Engineer: The target is a bacterial clan AA aspartic protease.

Target sequence: MGMVYAEIELINGDDLAFMRRNVIGEDEVKRMNISALVDTGSIMLCINENIQEYLKFPVVETKRVQLANGQIVECLVVTNVEIRFKNRSTTCRAIVLPDDSEPLLGAIPLEDMDVLIHPQTQQLIVNPDYPDLALTRI

Starting minibinder sequence: SPEDRAMSQLYVAVLRRMAARNPEYKPYFTEEFFERFLAMSLDEQEEELEALFEKFRELHRQQ

Computed backbone of the complex, before any changes:
Amino acid sequence: MGMVYAEIELINGDDLAFMRRNVIGEDEVKRMNISALVDTGSIMLCINENIQEYLKFPVVETKRVQLANGQIVECLVVTNVEIRFKNRSTTCRAIVLPDDSEPLLGAIPLEDMDVLIHPQTQQLIVNPDYPDLALTRI
Amino acid sequence: SPEDRAMSQLYVAVLRRMAARNPEYKPYFTEEFFERFLAMSLDEQEEELEALFEKFRELHRQQ
């Protein structure tokens, strides 16, 4: 399987909460469109320091992370990260990789959004069985 | 915290969905597993998830 990229929107979830309570306007909500590598071998969303500098997600801890080159670095873990992809969304934590490292879209947000890779186009799509809403199974 | 509890419930919901969609993962997601998982701190839960996904990668390599 070749590399699959998805165009997603990242939104500061704290800003969304403030907007809903009329503390700030919609134009004050920090958001950014990014291209992320779909990586089912990763658990979490990974963003980078340049994205974090702009979106300013709340920091909750640090973790030691092994990068693709084998290097081990300490990375920030951030929360209240809203992801939007087409008509799907999820709120998750993310790991902040150094500099402008390639963002990764991991398994937890992928499953929560009920999205999958189309076998012919090799593009991320919403689950065709439930195209209008994510399926939640109890 | 309430925020940690919400993330923990999200992790559980995702794992249950994975088990429902992937019969090969079902033996890992017993009710005993979920009881133990929910007793962990959020950090411990995230470490457990990394360990589980490594096992899933190994499972697929053997096929």
């Amino acid at each position: 399987m070749g590399m699959v990229y998805a165009e997603i929107e990242l939104i500061n979830g704290d800003d969304l909460a403030f907007m809903r309570r009329n503390v700030i306007g919609e134009d004050e909500v920090k958001r950014m469109n990014i291209s992320a590598l779909v990586d089912t071998g990763s658990i979490m969303l990974c963003i980078n320091e340049n994205i974090q500098e702009y979106l300013k997600f709340p920091v909750v801890e640090t973790k030691r992370v092994q990068l693709a080159n084998g290097q081990i670095v300490e990375c920030l873990v951030v929360t209240n990260v809203e992801i939007r992809f087409k008509n799907r969304s999820t709120t998750c934590r993310a790991i902040v990789l150094p500099d402008d490292s390639e963002p990764l879209l991991g398994a937890i947000p992928l499953e929560d959004m009920d999205v999958l890779i189309h076998p012919q186009t090799q593009q991320l799509i919403v689950n065709p069985d439930y195209p209008d809403l994510a399926l939640t199974r109890i | 915290s309430p925020e940690d509890r919400a993330m923990s419930q999200l992790y559980v919901a995702v794992l249950r969905r994975m088990a429902a969609r992937n019969p090969e993962y079902k033996p890992y997601f017993t009710e005993e597993f979920f009881e133990r998982f929910l007793a962990m701190s959020l950090d411990e839960q995230e470490e457990e998830l990394e360990a589980l996904f490594e096992k899933f990668r190994e499972l697929h390599r053997q096929q």

Analyst: Nothing here comes from an assay; the structures and all effects on binding are a model's predictions.

Engineer: Is predicted binding worse or better with Arg21Gly, in the binder's first helix?

Analyst: Worse. Arg21 forms salt bridges with the target's Glu111 and Asp114, while the variant cannot be placed reliably. Glycine removes the charge and tends to loosen helices, and either effect could contribute. Arg21 stays.

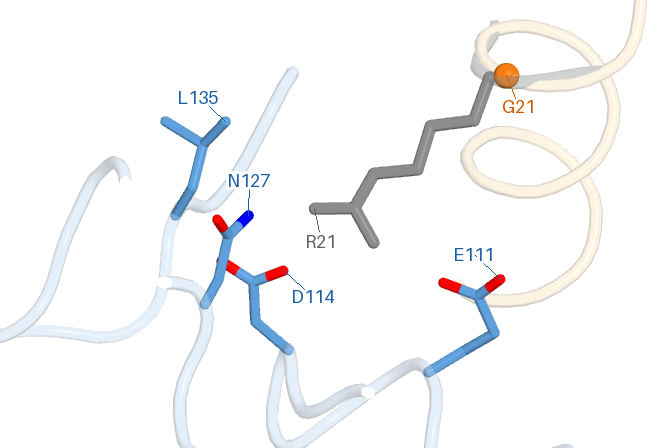
Arg21Gly laid onto the earlier pose, with the old side chain gray, the new residue orange and the target's Glu111, Asp114, Asn127 and Leu135 blue. Throughout, dashed lines are the polar contacts of just the one model drawn; the discussion ignores those that don't recur across predictions.

Engineer: Is Met18Asn, a turn earlier, a predicted improvement or a regression?

Analyst: A large regression, so Met18 stays. Methionine rests against the target's Glu111, and the shorter, polar asparagine may be unable to replace that packing. The variant's pose is too uncertain to tell.

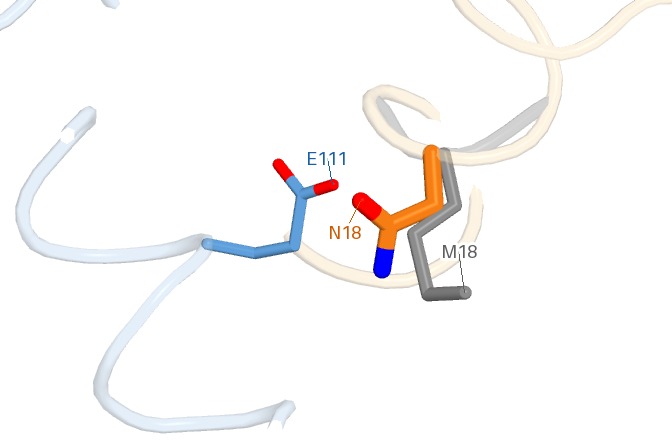
Met18Asn laid onto the earlier pose, beside the target's Glu111.

Engineer: Does Arg17Glu, in the same helix, make the modelled association less stable?

Analyst: Yes, much less stable, and it is dropped. Arg17 hydrogen-bonds to the backbone of the target's Glu111 and Asp112. No dependable pose emerges with glutamate, which cannot donate those bonds and is probably repelled by this acidic patch.

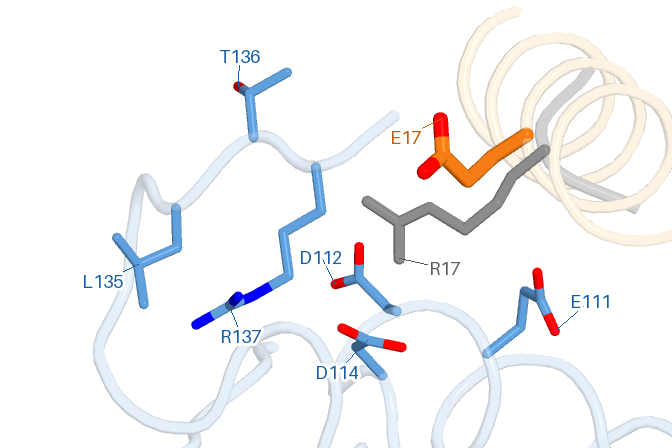
Arg17Glu, with target residues including Glu111, Asp112, Asp114 and Arg137.

Engineer: Does Arg17Tyr represent an improvement in predicted binding?

Analyst: No, a large regression, again with an uncertain pose. Since neutral tyrosine also fares badly, repulsion is unlikely to be the whole explanation. The target's backbone seems to suit arginine's reach, charge and hydrogen-bond donors. Arg17 stays.

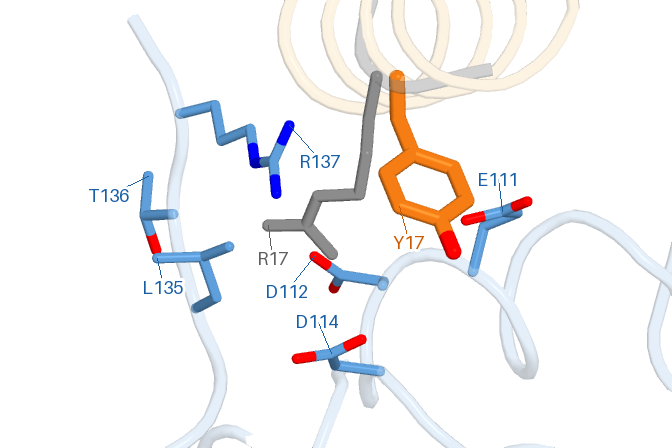
Arg17Tyr laid onto the earlier pose, with target residues including Glu111, Asp112 and Asp114.

Engineer: Is Leu42Lys, in the binder's fourth helix, expected to be favourable for binding?

Analyst: No, unfavourable. Leu42 lies against the target's Arg93, so lysine would plausibly bring like charges together, though there is no trustworthy pose to confirm it. The starting sequence remains the best design so far.

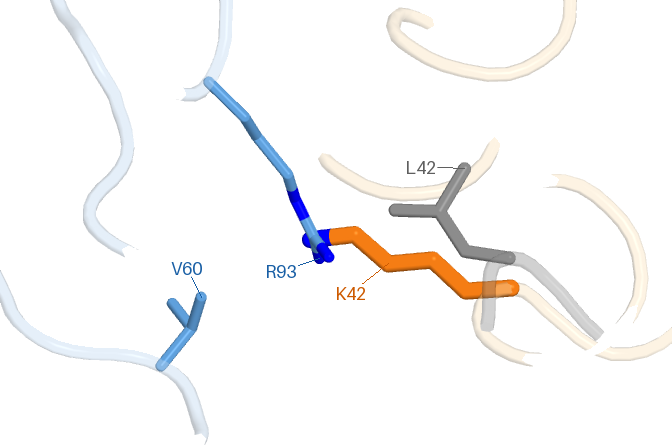
Leu42Lys laid onto the earlier pose, with the target's Val60 and Arg93.

Engineer: Is predicted binding worse or better with Leu10Arg, in the first helix?

Analyst: Far better. Leucine only leans on the target's Asp112. Arginine keeps that contact, adds a salt bridge to it, and reaches the target's Thr91, touching it and hydrogen-bonding to its backbone. Matching an acidic site with a long, positive side chain likely explains the gain. The binder's Glu46 also picks up contact with the target's Met44. This becomes the best design so far.

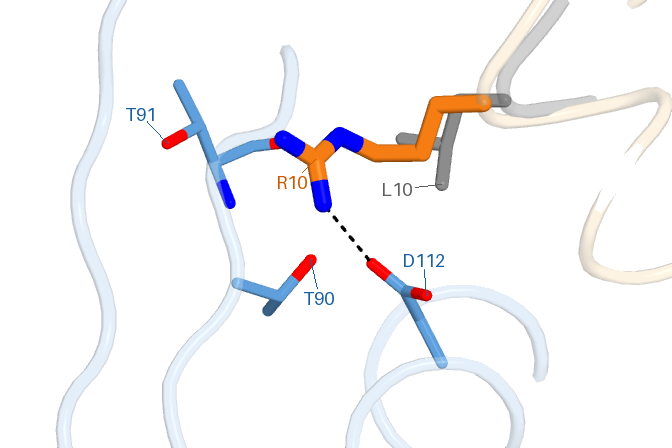
Leu10Arg, with the target's Thr90, Thr91 and Asp112.

Engineer: On that background, is Met18Gln with Phe53Asn a predicted improvement or a regression?

Analyst: A large regression, with a different pose. Position 18 trades the target's Glu111 for contact with Ala107 and backbone hydrogen bonds at Thr40 and Ser42. In the fourth helix, Phe53 covers the target's Ile43, Ala107 and Ile108, whereas asparagine bonds to the backbone of Ile43 and Met44 and touches Ile95. The polar bonds apparently cannot replace hydrophobic packing, but neither mutation can be blamed alone. Both are dropped.

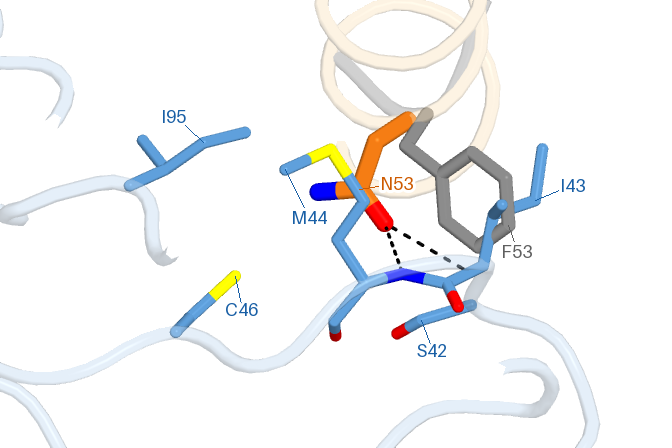
Phe53Asn, with the old binder laid onto the new pose near the target's Ser42, Ile43, Met44, Cys46 and Ile95.

Engineer: Does Leu49Tyr, in the fourth helix, make the modelled association less stable?

Analyst: Yes, much less stable. Leu49 nestles against the target's Ile43 and Ile108, while the variant has no convincing placement. Tyrosine may be too bulky or too polar for that hydrophobic spot, and leucine is kept.

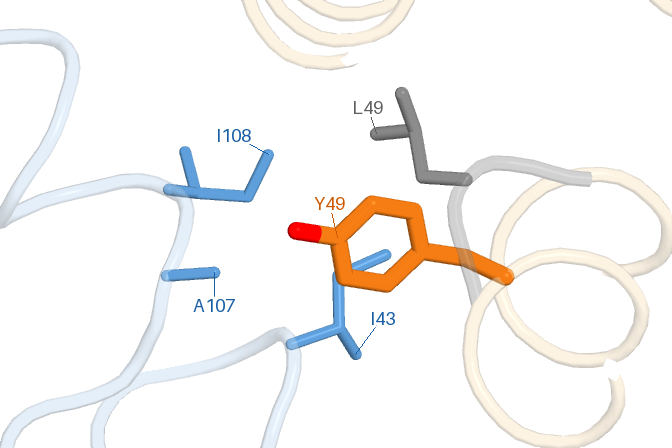
Leu49Tyr, with the target's Ile43, Ala107 and Ile108.

Engineer: Does Met7Thr, early in the first helix, improve predicted binding?

Analyst: No; it is about the same. Met7 lies against the target's Cys92 and Arg93, while threonine only grazes Arg93, which suggests this packing contributes little. The best design so far keeps Met7.

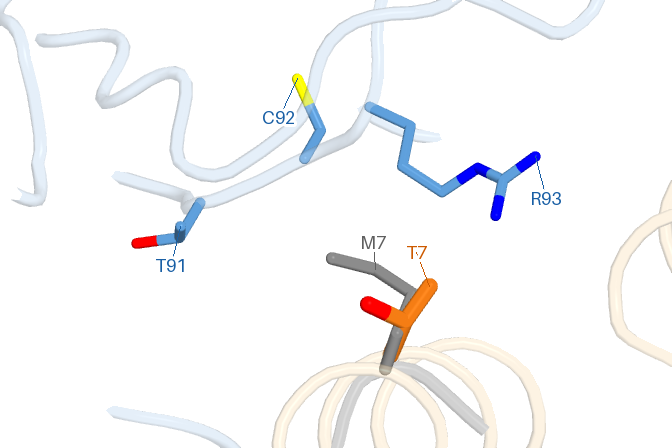
Met7Thr, with the target's Thr91, Cys92 and Arg93.

Engineer: Are Asp43Ser and Glu47Asp, together in the fourth helix, expected to be favourable?

Analyst: Yes, favourable, and both carry forward. Asp43 holds a negative charge near the target's Glu61, whereas neutral serine just brushes Glu61 and Arg93. Glu47 has no steady partner, but Asp47 forms a salt bridge with the target's Lys63. The binder's Glu46 gives up its own bridge to Lys63, escapes Glu61 and settles against Arg93. Its Arg10 swaps packing with the target's Thr91 for a hydrogen bond to Thr90. Reduced repulsion is a plausible cause, although the mutations' shares cannot be separated.

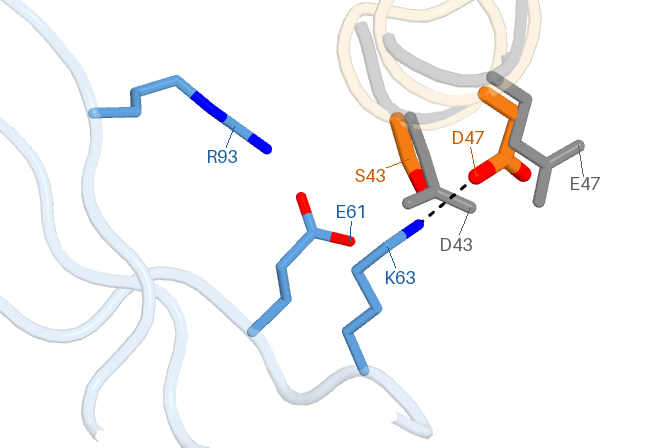
Asp43Ser and Glu47Asp, with the target's Glu61, Lys63 and Arg93.

Engineer: Is predicted binding worse or better with Arg10Asn plus Phe53Met?

Analyst: Far worse, so neither is kept. Asn10 hydrogen-bonds to the target's Asp112 but lacks arginine's salt bridge and its bonds to Thr90 and Thr91. Met53 retains the target's Ile43 but loses Ala107 and Ile108. Elsewhere, the binder's Arg17 and Arg21 gain salt bridges, though Arg17 nears the target's like-charged Arg137, and the binder's Met18 and Arg57 lose contacts. Either mutation could be responsible.

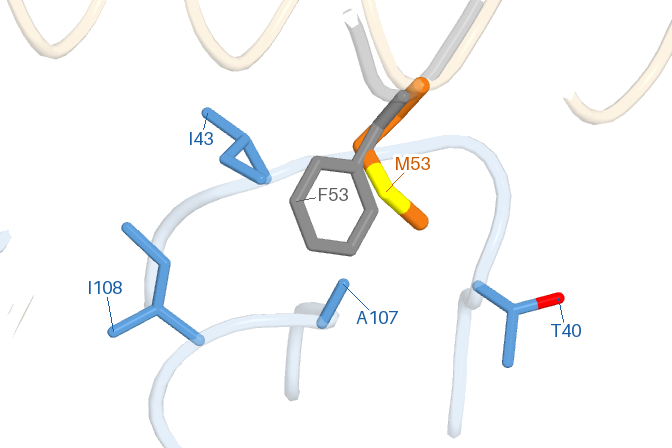
Phe53Met, with the target's Thr40, Ile43, Ala107 and Ile108.

Engineer: Is Phe29Leu, in a binder loop, a predicted improvement or a regression?

Analyst: An improvement, and it joins the best design so far. Neither side chain consistently touches the target, so direct contacts don't explain it. The binder's Arg10 regains packing with the target's Thr91, and its Phe53 reaches the target's Glu111, perhaps because the helices settle differently.

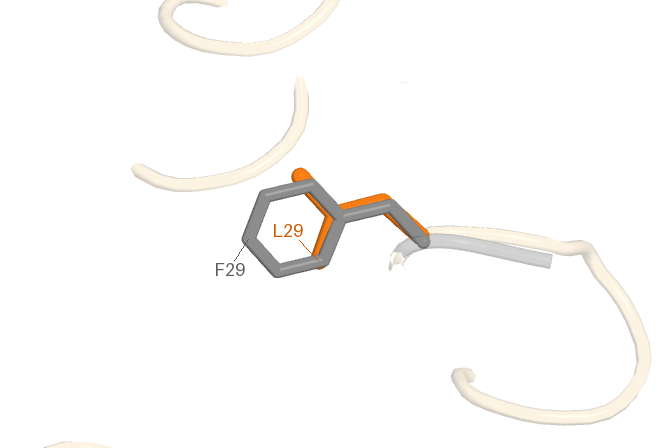
Phe29Leu, with no target residue close enough to be drawn.

Engineer: Do Val14Arg and Arg17Lys, both in the first helix, make the modelled association less stable?

Analyst: Yes, much less stable, and both are dropped. Val14 sits against the target's Glu111 and Asp112, while Arg14 contacts Ile108 and Glu111. Both new side chains form salt bridges with Glu111, but Lys17 lacks arginine's backbone hydrogen bonds and approaches the target's Arg137. The binder's Arg10, Arg21 and Phe53 also lose some packing. The added bridges seem not to offset those losses.

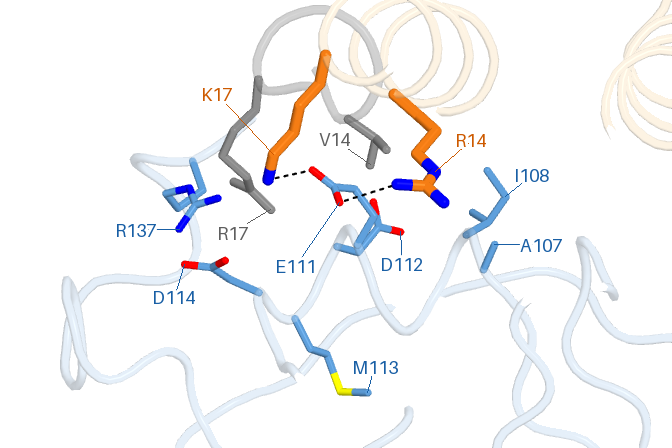
Val14Arg and Arg17Lys, with target residues including Ile108, Glu111, Asp112 and Arg137.

Engineer: Does Glu46Asp with Glu50Asp, in the fourth helix, improve predicted binding?

Analyst: No, it is a large regression. Position 46 keeps its salt bridge to the target's Arg93, but loses packing against Met44 and Arg93 and now lies near the acidic Glu61. Position 50 touches the target's Ile43 either way. The charges are unchanged, so reach, or aspartate's poorer fit in helices, may matter at either position. Both glutamates stay.

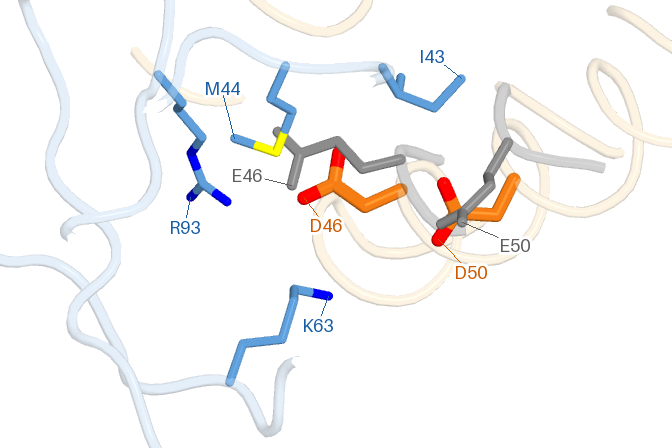
Glu46Asp and Glu50Asp, with the target's Ile43, Met44, Lys63 and Arg93.

Engineer: Is Lys26Arg, in the binder's second helix, expected to be favourable?

Analyst: It is about neutral. Neither residue makes lasting contact with the target, and the charge is conserved, which probably explains it. Lys26 stays.

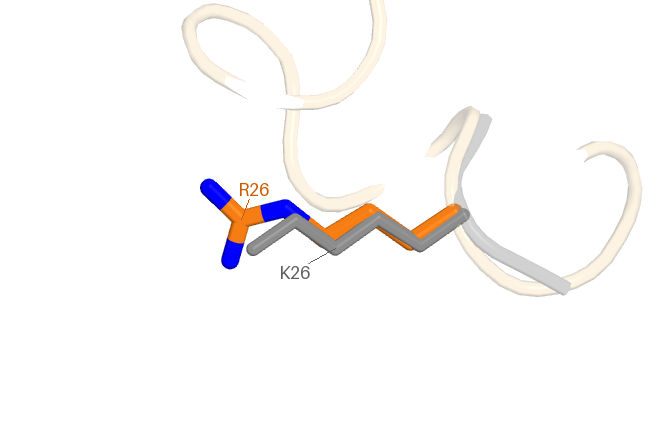
Lys26Arg, with no target residue near enough to be drawn.

Engineer: Is predicted binding worse or better with Tyr11Gln plus Glu46Thr?

Analyst: Far worse, and the pose shifts. Tyr11, in the first helix, rests on the target's Ile108, whereas glutamine only skims Arg93. Thr46 hydrogen-bonds to the target's Glu61 and touches Lys63, giving up Met44 and the Arg93 salt bridge. Despite some new contacts elsewhere, the binder's Arg10 loses packing and its Arg17 loses a backbone bond. Both helices may be less well anchored, and neither mutation is kept.

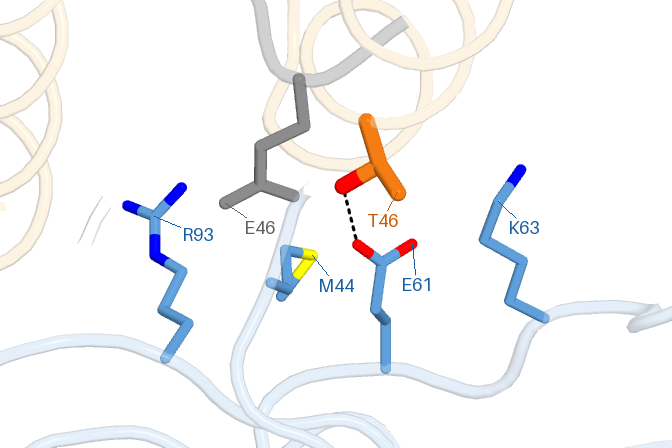
Glu46Thr, with the target's Met44, Glu61, Lys63 and Arg93.

Engineer: Which design ranks best overall?

Analyst: The one carrying Leu10Arg, Phe29Leu, Asp43Ser and Glu47Asp. It is predicted to bind far better than the start, with a confidently modelled interface.

Its sequence: SPEDRAMSQRYVAVLRRMAARNPEYKPYLTEEFFERFLAMSLSEQEDELEALFEKFRELHRQQ

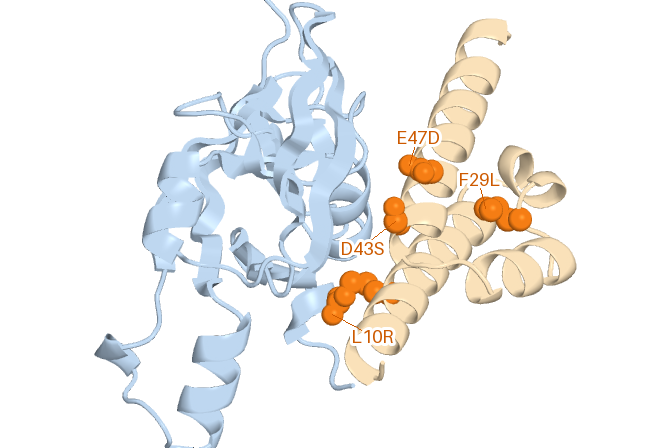
The final complex, with the target pale blue, the binder pale orange and the side chains that differ from the start as orange spheres.

Engineer: What does this target want from a binder?

Analyst: The predictions favour arginines at binder positions 10, 17 and 21, facing the target's acidic Glu111, Asp112 and Asp114 and supplying salt bridges or backbone hydrogen bonds. The binder's Val14 and Met18 pack between them. The target's hydrophobic Ile43, Ala107 and Ile108 suit the binder's Tyr11, Leu49 and Phe53.

Around the target's Glu61, Lys63 and Arg93, the favoured binder has leucine at 42, neutral serine at 43, a long acidic side chain at 46 and aspartate at 47. Leucine at 29 helps from outside the interface, while 7 and 26 tolerate the substitutions tried. The preferences at 11, 14, 43, 46, 47, 50 and 53 rest on paired mutations, so they are less certain.

The predictions argue against replacing the three arginines, putting like charges beside the target's Glu61 or Arg93, shortening the binder's Glu46 and Glu50 together, placing tyrosine at 49, or trading its large hydrophobic side chains at 11, 18 and 53 for polar ones.